The target is a PH domain-containing protein from Salipaludibacillus that resembles the sublancin immunity protein SunI, possibly a single domain of it. The site pairs the edge of a β-strand with the face of a helix, and the binder is a nanobody.

Target sequence: MLNVSVRTVADNLVVQWQMASIKIPMKDIIDVRQTEQNNYQGSKKLIRIGSYSGTESCLQITTYSLCYRLQCPHLDEIEGMVVTSMRERVERR

Starting nanobody: QVQLQESGGGLVQPGGSLRLSCAASGFTFGVNLWGWFRQAPGKEREFVAASSWIGGSTNYADSVKGRFTISTDNAKNTVYLQMNSLNSGDTAVYYCAADVGRIRLSVGESDYRYWGQGTQVTVSS

In silico complex, binder last:
Amino acid sequence: MLNVSVRTVADNLVVQWQMASIKIPMKDIIDVRQTEQNNYQGSKKLIRIGSYSGTESCLQITTYSLCYRLQCPHLDEIEGMVVTSMRERVERR
Amino acid sequence: QVQLQESGGGLVQPGGSLRLSCAASGFTFGVNLWGWFRQAPGKEREFVAASSWIGGSTNYADSVKGRFTISTDNAKNTVYLQMNSLNSGDTAVYYCAADVGRIRLSVGESDYRYWGQGTQVTVSS
Repeated sequence: MLNVSVRTVADNLVVQWQMASIKIPMKDIIDVRQTEQNNYQGSKKLIRIGSYSGTESCLQITTYSLCYRLQCPHLDEIEGMVVTSMRERVERR
Repeated sequence: QVQLQESGGGLVQPGGSLRLSCAASGFTFGVNLWGWFRQAPGKEREFVAASSWIGGSTNYADSVKGRFTISTDNAKNTVYLQMNSLNSGDTAVYYCAADVGRIRLSVGESDYRYWGQGTQVTVSS
């Protein structure tokens, strides 16, 4: 399966692509937004996940130390799930 | 589509109070970052206040600290600005701004994806 998947496990986002799996602690996330794939000008290490080229957009998840860019379809759905999970985490505390 | 609509502006005497409201519609999930900005005639738009639900924090411009209070009603997707002890320096068009996924507070206009049309606040004797 070549799709990028995003789900929550405890207080982490789990991003899976091919055989790779990345845990991103939600407490470390400072920004979640859609942006253009070719415009990165930040100083943080950038980790690209996925290779989808059917859109000019990606979902950027920025943490205190790293920047992740998800290059996959269904960006609106993934963004919504991530933001909702982060809001729910706040409500549980 | 997504819209922000301010209300509550008007004419008020110095020392008076006003409460601005801004309602968001068309969002598929709730707003996280709210901001208030203002623009006086002949001046650049400036930051007034911000609130982040996920970040659990608020911030204010120094010129309004202690007099203005930002608050939110998440069930109504609405942000408020309570403005007390108004003076002539507070006369401006006030703009509501919002962003969905921005967790850290921001004073920068470019970090807010959505903007309202503005509401006029005039403080005069």

On the target, the strand runs from I30 to R33 and the helical surface from D76 to E91. The nanobody, numbered sequentially along its chain, sets F29 and V31 of CDR1, W53 and I54 of CDR2, and V100 of CDR3 against the helix. Its CDR3 residues G101, I103 and R104 form backbone hydrogen bonds with the strand. All structures and binding effects here are computed, and however reasonable they look, none has been measured.

The first mutant, I54R/V100I/I103S/D111F, is predicted to bind much more weakly than its parent, the starting design. It has no reliable docked structure, so only the old contacts can guide us. Binder I54 and I103 both lean on target M86, and replacing them with a charged and a small polar residue may strip away useful hydrophobic contact.

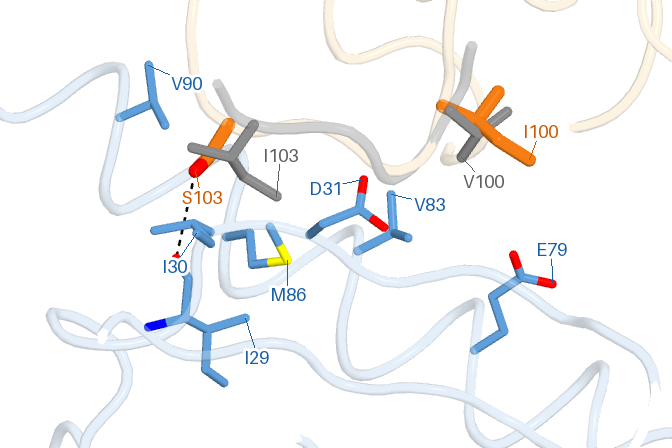
I103S and V100I near target I30, E79, V83 and M86, with old side chains gray, new ones orange and target residues blue. Only one of the repeated predictions is pictured each time, with dashes for its possible hydrogen bonds; the description keeps to bonds found in a majority of the models.

F29Q/W53Q/G101W/D111E is also predicted to impair binding severely, leaving the nanobody's position uncertain. Two aromatic rings that cover the target helix become polar amides. Meanwhile G101, whose backbone pairs with target V32, acquires the largest side chain of all, which may be hard to accommodate.

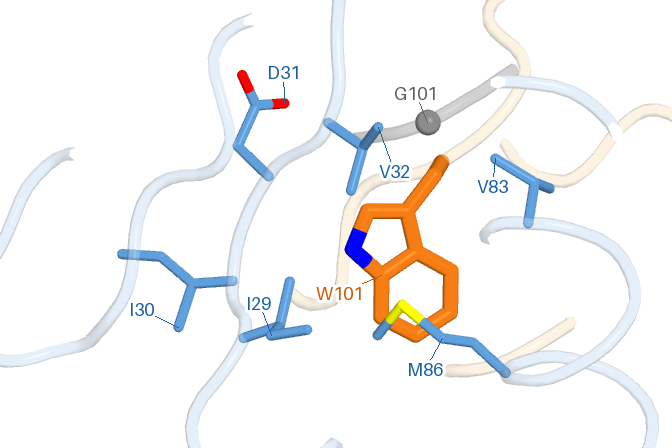
G101W beside target I30, V32, V83 and M86.

With N32L/W53E/R104K/S110N, predicted binding again falls sharply and no clear complex emerges. Binder N32 and S110 are marginal to the parent's interface, and lysine keeps the charge of R104. That makes W53E a reasonable suspect, since a carboxylate is a poor substitute for a ring lying against target R87 and V90.

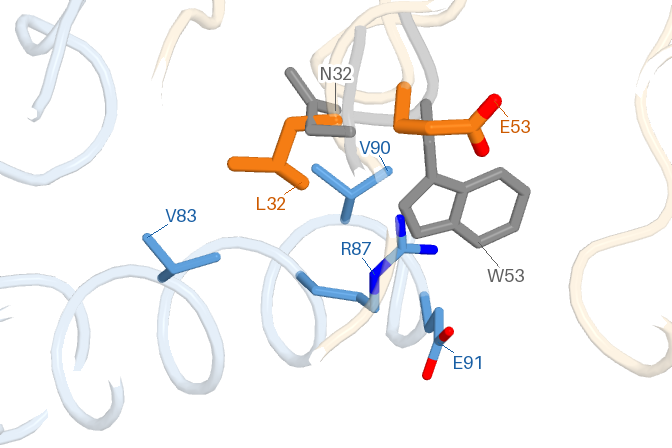
W53E and N32L with target V83, R87, V90 and E91.

W53L/R102I/D111H is predicted to bind more weakly. Leucine still reaches target R87 but gives up V90, while H111 remains peripheral. In CDR3, I102 makes fuller contact with target D31 and R33 than the arginine does, yet binder R104 loses its backbone hydrogen bond to I30. The new side-chain contacts apparently do not repay these losses.

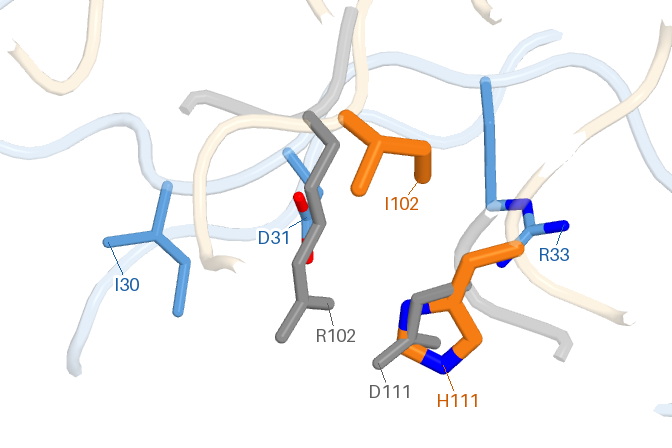
R102I and D111H near target I30, D31 and R33.

The prediction for I54F/V100Y/R102M is weaker binding too. Where I54 spans target M86, R87 and V90, phenylalanine keeps only V90. Y100 trades V83 for a hydrogen bond to E79, and M102 rests against D31. Binder N32 and R113 gain hydrogen bonds, but R113 also approaches the like-charged target R33, and the R104 backbone bond disappears again.

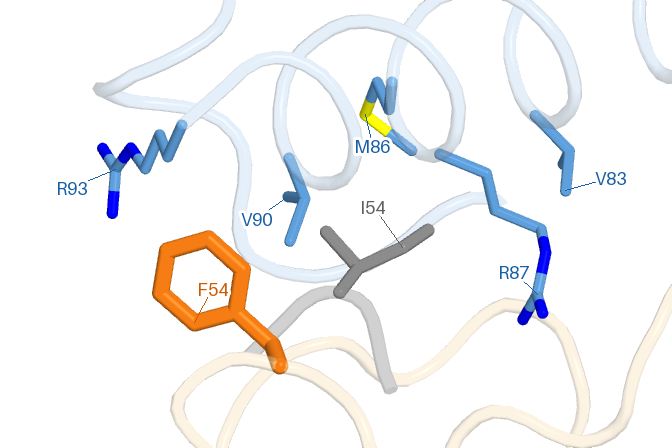
I54F facing target M86, R87 and V90.

V31W/V100T/R102I/I103V is predicted to impair binding, and its docking is too uncertain to interpret. In the parent, binder V31 hydrogen-bonds through its backbone to target R87, V100 touches V83, and I103 lies against I30 and M86. These contacts do not tell us which mutation matters.

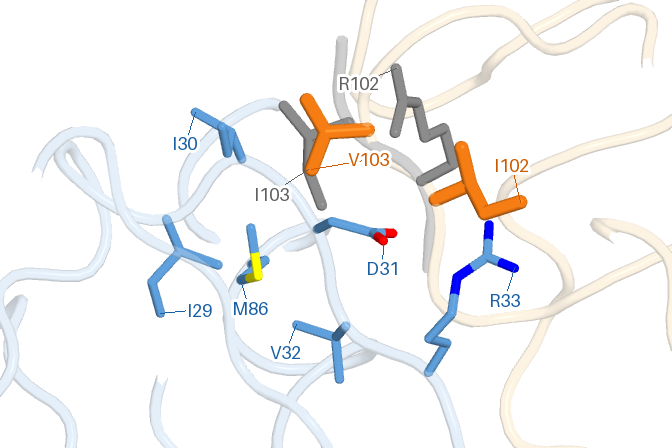
I103V and R102I alongside target I30, D31, V32 and M86.

For F29Y/G101E/R102L, the nanobody is predicted to bind far more weakly, with no dependable placement. F29Y only adds a hydroxyl to the ring over target E79, G80 and V83. G101E, however, puts a charged side chain where CDR3 meets the strand, near the acidic target E79, so both crowding and repulsion are possible.

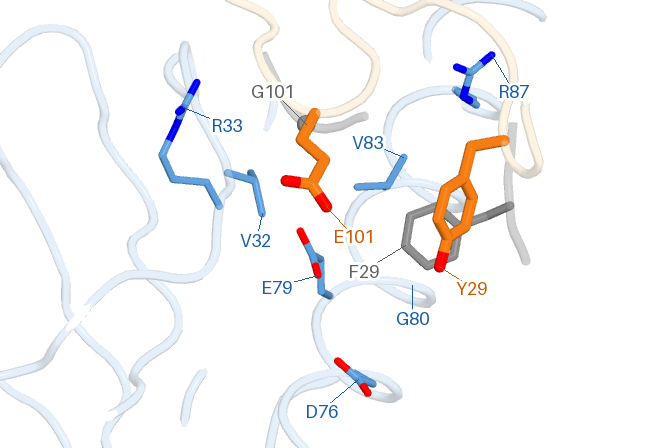
F29Y and G101E with target V32, E79, G80 and V83.

N32G/I54Y/G101A/S110E is predicted to impair binding heavily and likewise yields no trustworthy complex. Tyrosine replaces the branched I54 that fits against target M86, R87 and V90, and G101 gains a methyl group. Either could disturb the fit, though the accompanying mutations prevent a firm assignment.

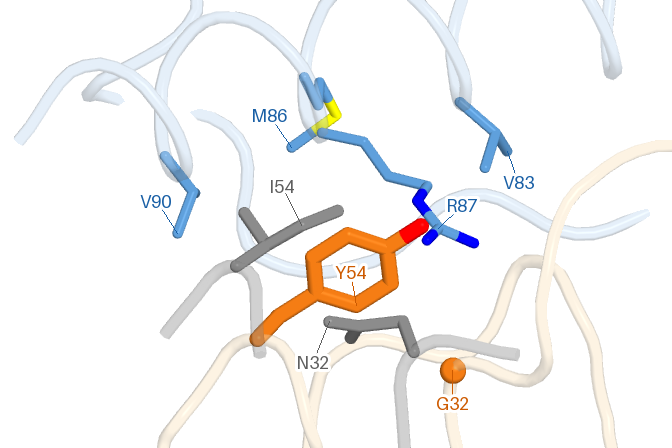
I54Y and N32G near target V83, M86, R87 and V90.

The single mutation W53F is predicted to improve binding, and this mutant becomes the parent. Phenylalanine preserves the contacts with target R87 and V90 and adds E91. The smaller ring probably sits more comfortably among the valine and the aliphatic stems of the two charged residues. In this structure, binder D99 also forms a salt bridge with target R33.

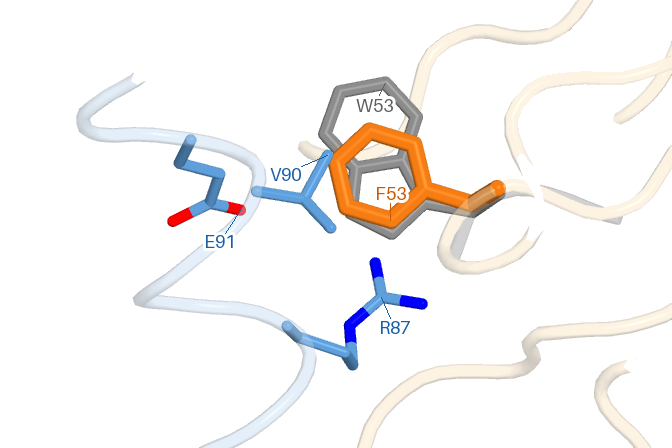
W53F against target R87, V90 and E91.

On that background, F29S/F53Y/R104G is predicted to bind more weakly. S29 still touches target G80, and Y53 keeps the ring contacts while adding a hydrogen bond to E91. The visible losses are along the strand: G104 disengages, I103 loses its backbone bond to target I30, and the D99–R33 salt bridge goes. A flexible glycine at 104 may loosen this part of CDR3.

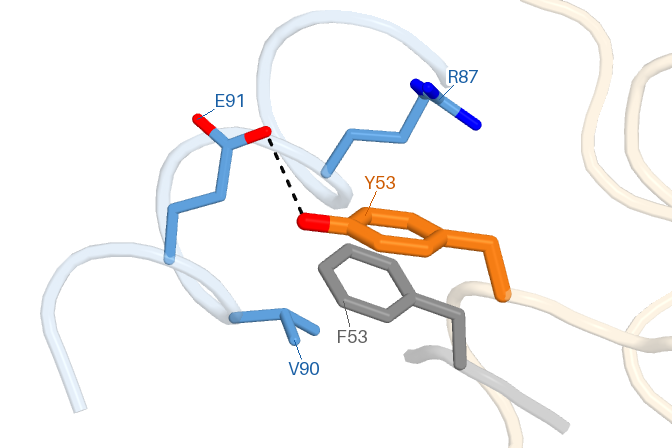
F53Y beside target R87, V90 and E91.

F53P/D99F/G101A is predicted to impair binding greatly, and the nanobody finds no well-defined position. Proline removes the CDR2 aromatic ring and constrains the backbone. D99F relieves a like-charge approach to target D31 but sacrifices the salt bridge with R33, while alanine again fills out position 101.

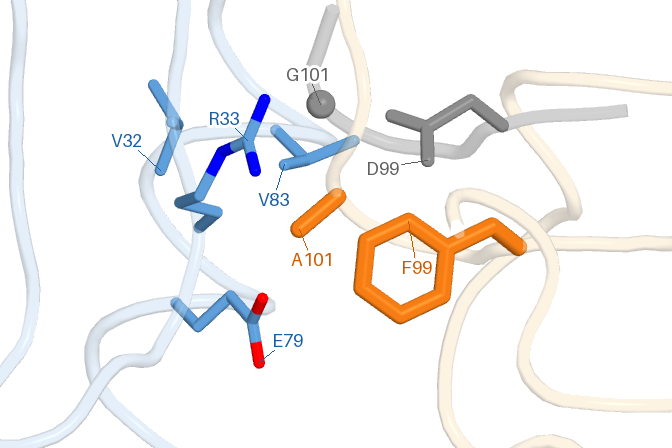
G101A and D99F near target V32, R33, E79 and V83.

Much weaker binding is predicted for G30P/F53L/I103T. P30 gains contact with target R87, but L53 only grazes R87 and V90, again suggesting that leucine covers this patch less well than a ring. T103 keeps the backbone pairing with target I30 and adds a hydrogen bond there, yet loses M86. Binder V100 also comes away from V83.

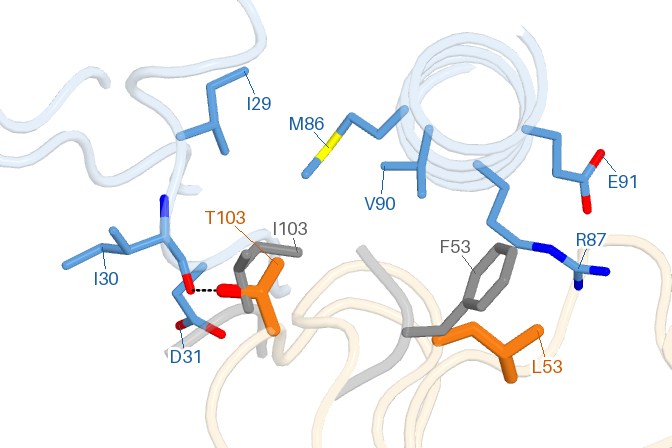
I103T and F53L with target I30, M86, R87 and V90.

N32D/F53W/G101N/I103F is predicted to bind far more weakly. This is despite a salt bridge from binder D32 to target R87, hydrogen bonds from N101 to V32 and E79, and broad contact between F103 and the strand. The restored tryptophan misses V90, and binder V31 loses its backbone bond to R87. Those losses hardly explain so large a drop, but the mutant shows that extra contacts need not mean a better fit.

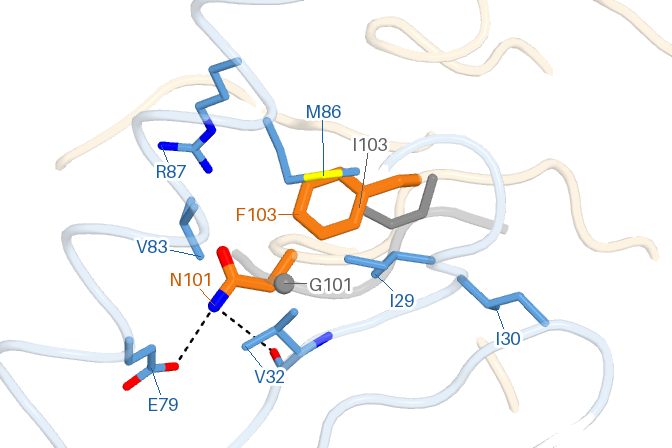
I103F and G101N among target I29, I30, V32, E79, V83 and M86.

G30D/G101A/D111T/R113Y is predicted to impair binding strongly. The nanobody docks differently, with Y113 now on target R87 and neither D30 nor T111 making lasting contact. A101 retains the backbone bond to V32 and presses its methyl against V83 and M86. A side chain here can therefore coexist with strand pairing, though perhaps at the expense of the original orientation.

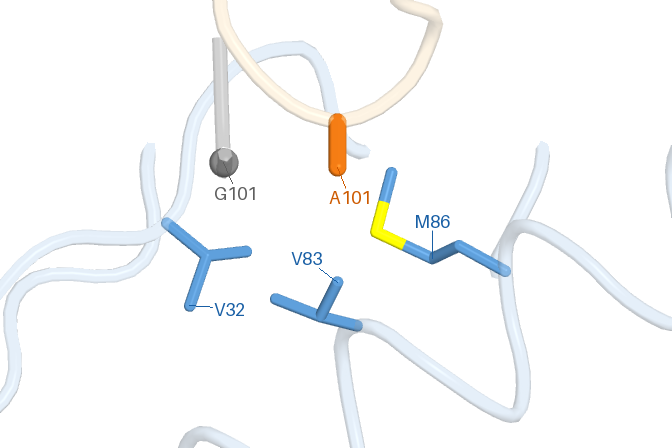
G101A next to target V32, V83 and M86.

With F29I/D99R/V100F/G101R, the nanobody is predicted to bind much more weakly and cannot be placed with confidence. D99R turns the salt-bridge partner of target R33 into a like charge. V100F and G101R add considerable bulk where CDR3 passes between strand and helix, which may compound the problem.

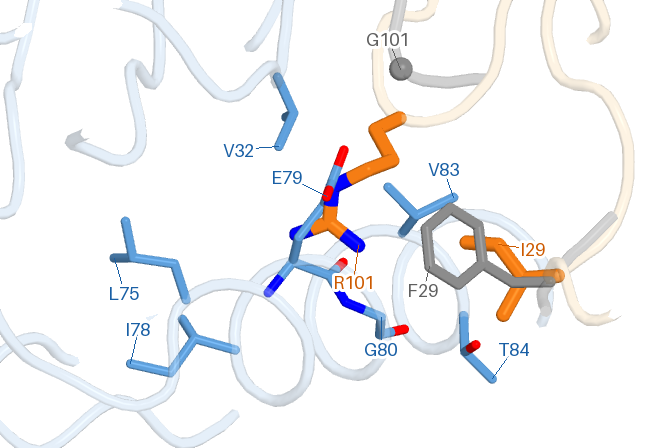
G101R and F29I, laid onto the parent's pose, near target V32, E79, G80 and V83.

G55A/V100R/I103V is predicted to bind more tightly and takes over as the parent. R100 exchanges the valine's contact with target V83 for a salt bridge to E79, which suits a long, positively charged side chain. V103 gives up M86 but keeps its backbone bond and contact with I30, while A55 stays clear of the target. The salt bridge is the likeliest source of the gain, though it is not tested alone.

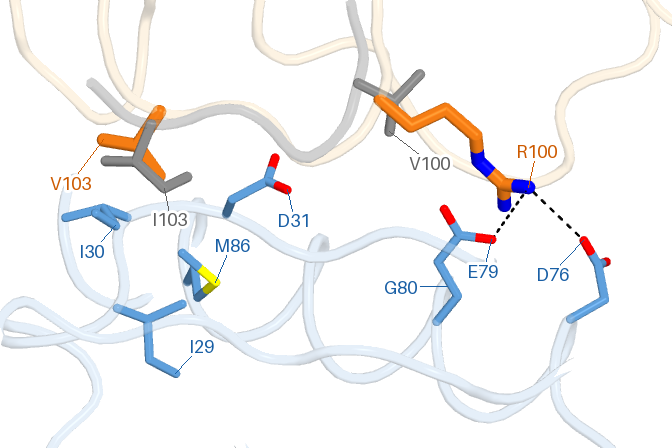
I103V and V100R with target I30, D31, E79 and M86.

F29S/G30S/V31I/G108S is predicted to improve binding further, and its mutations are kept. S29 leaves target G80 and V83, but S30 takes up the V83 contact and hydrogen-bonds to T84. I31 makes a backbone bond to R87, which V31 only brushes in the parent, and S108 is away from the interface. CDR1 seems to reseat itself on the helix, an effect that cannot be credited to any one mutation.

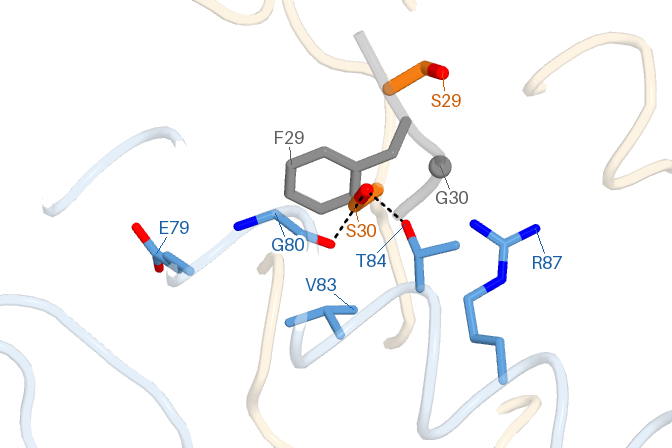
G30S and F29S near target G80, V83, T84 and R87.

This last mutant is the best of the run. It carries F29S/G30S/V31I/W53F/G55A/V100R/I103V/G108S, has a confidently modelled interface, and is predicted to bind far more tightly than the starting design.

Final nanobody: QVQLQESGGGLVQPGGSLRLSCAASGFTSSINLWGWFRQAPGKEREFVAASSFIAGSTNYADSVKGRFTISTDNAKNTVYLQMNSLNSGDTAVYYCAADRGRVRLSVSESDYRYWGQGTQVTVSS

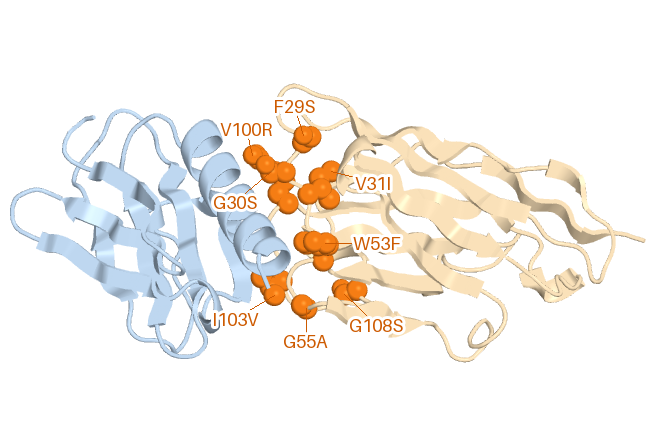
The final complex, with the target pale blue, the binder pale orange and side chains that differ from the start as orange spheres.

The predictions favor a binder that holds both the strand and the helix. Along the strand, that means backbone hydrogen bonds from binder G101 to target V32 and from position 103 to I30, with a branched hydrophobic residue such as valine at 103. Oppositely charged partners flank this pairing: D99 for target R33, and R100 for E79. On the helix, phenylalanine at 53 is the only improvement tested on its own, and together with I54 it covers target M86, R87, V90 and E91. In CDR1, the favored arrangement has a small polar S30 at target V83 and T84, and the backbone of I31 bonded to R87.

The predictions argue against replacing G101, since every mutant that does so fares far worse, although each carries other mutations too. With the same caveat, they disfavor non-aromatic residues at 53, rings or arginine at 54, loss of the acid at 99, and glycine at 104. New hydrogen bonds and larger side chains appear to offer little when they come at the cost of the strand pairing or the close fit of CDR2 on the helix.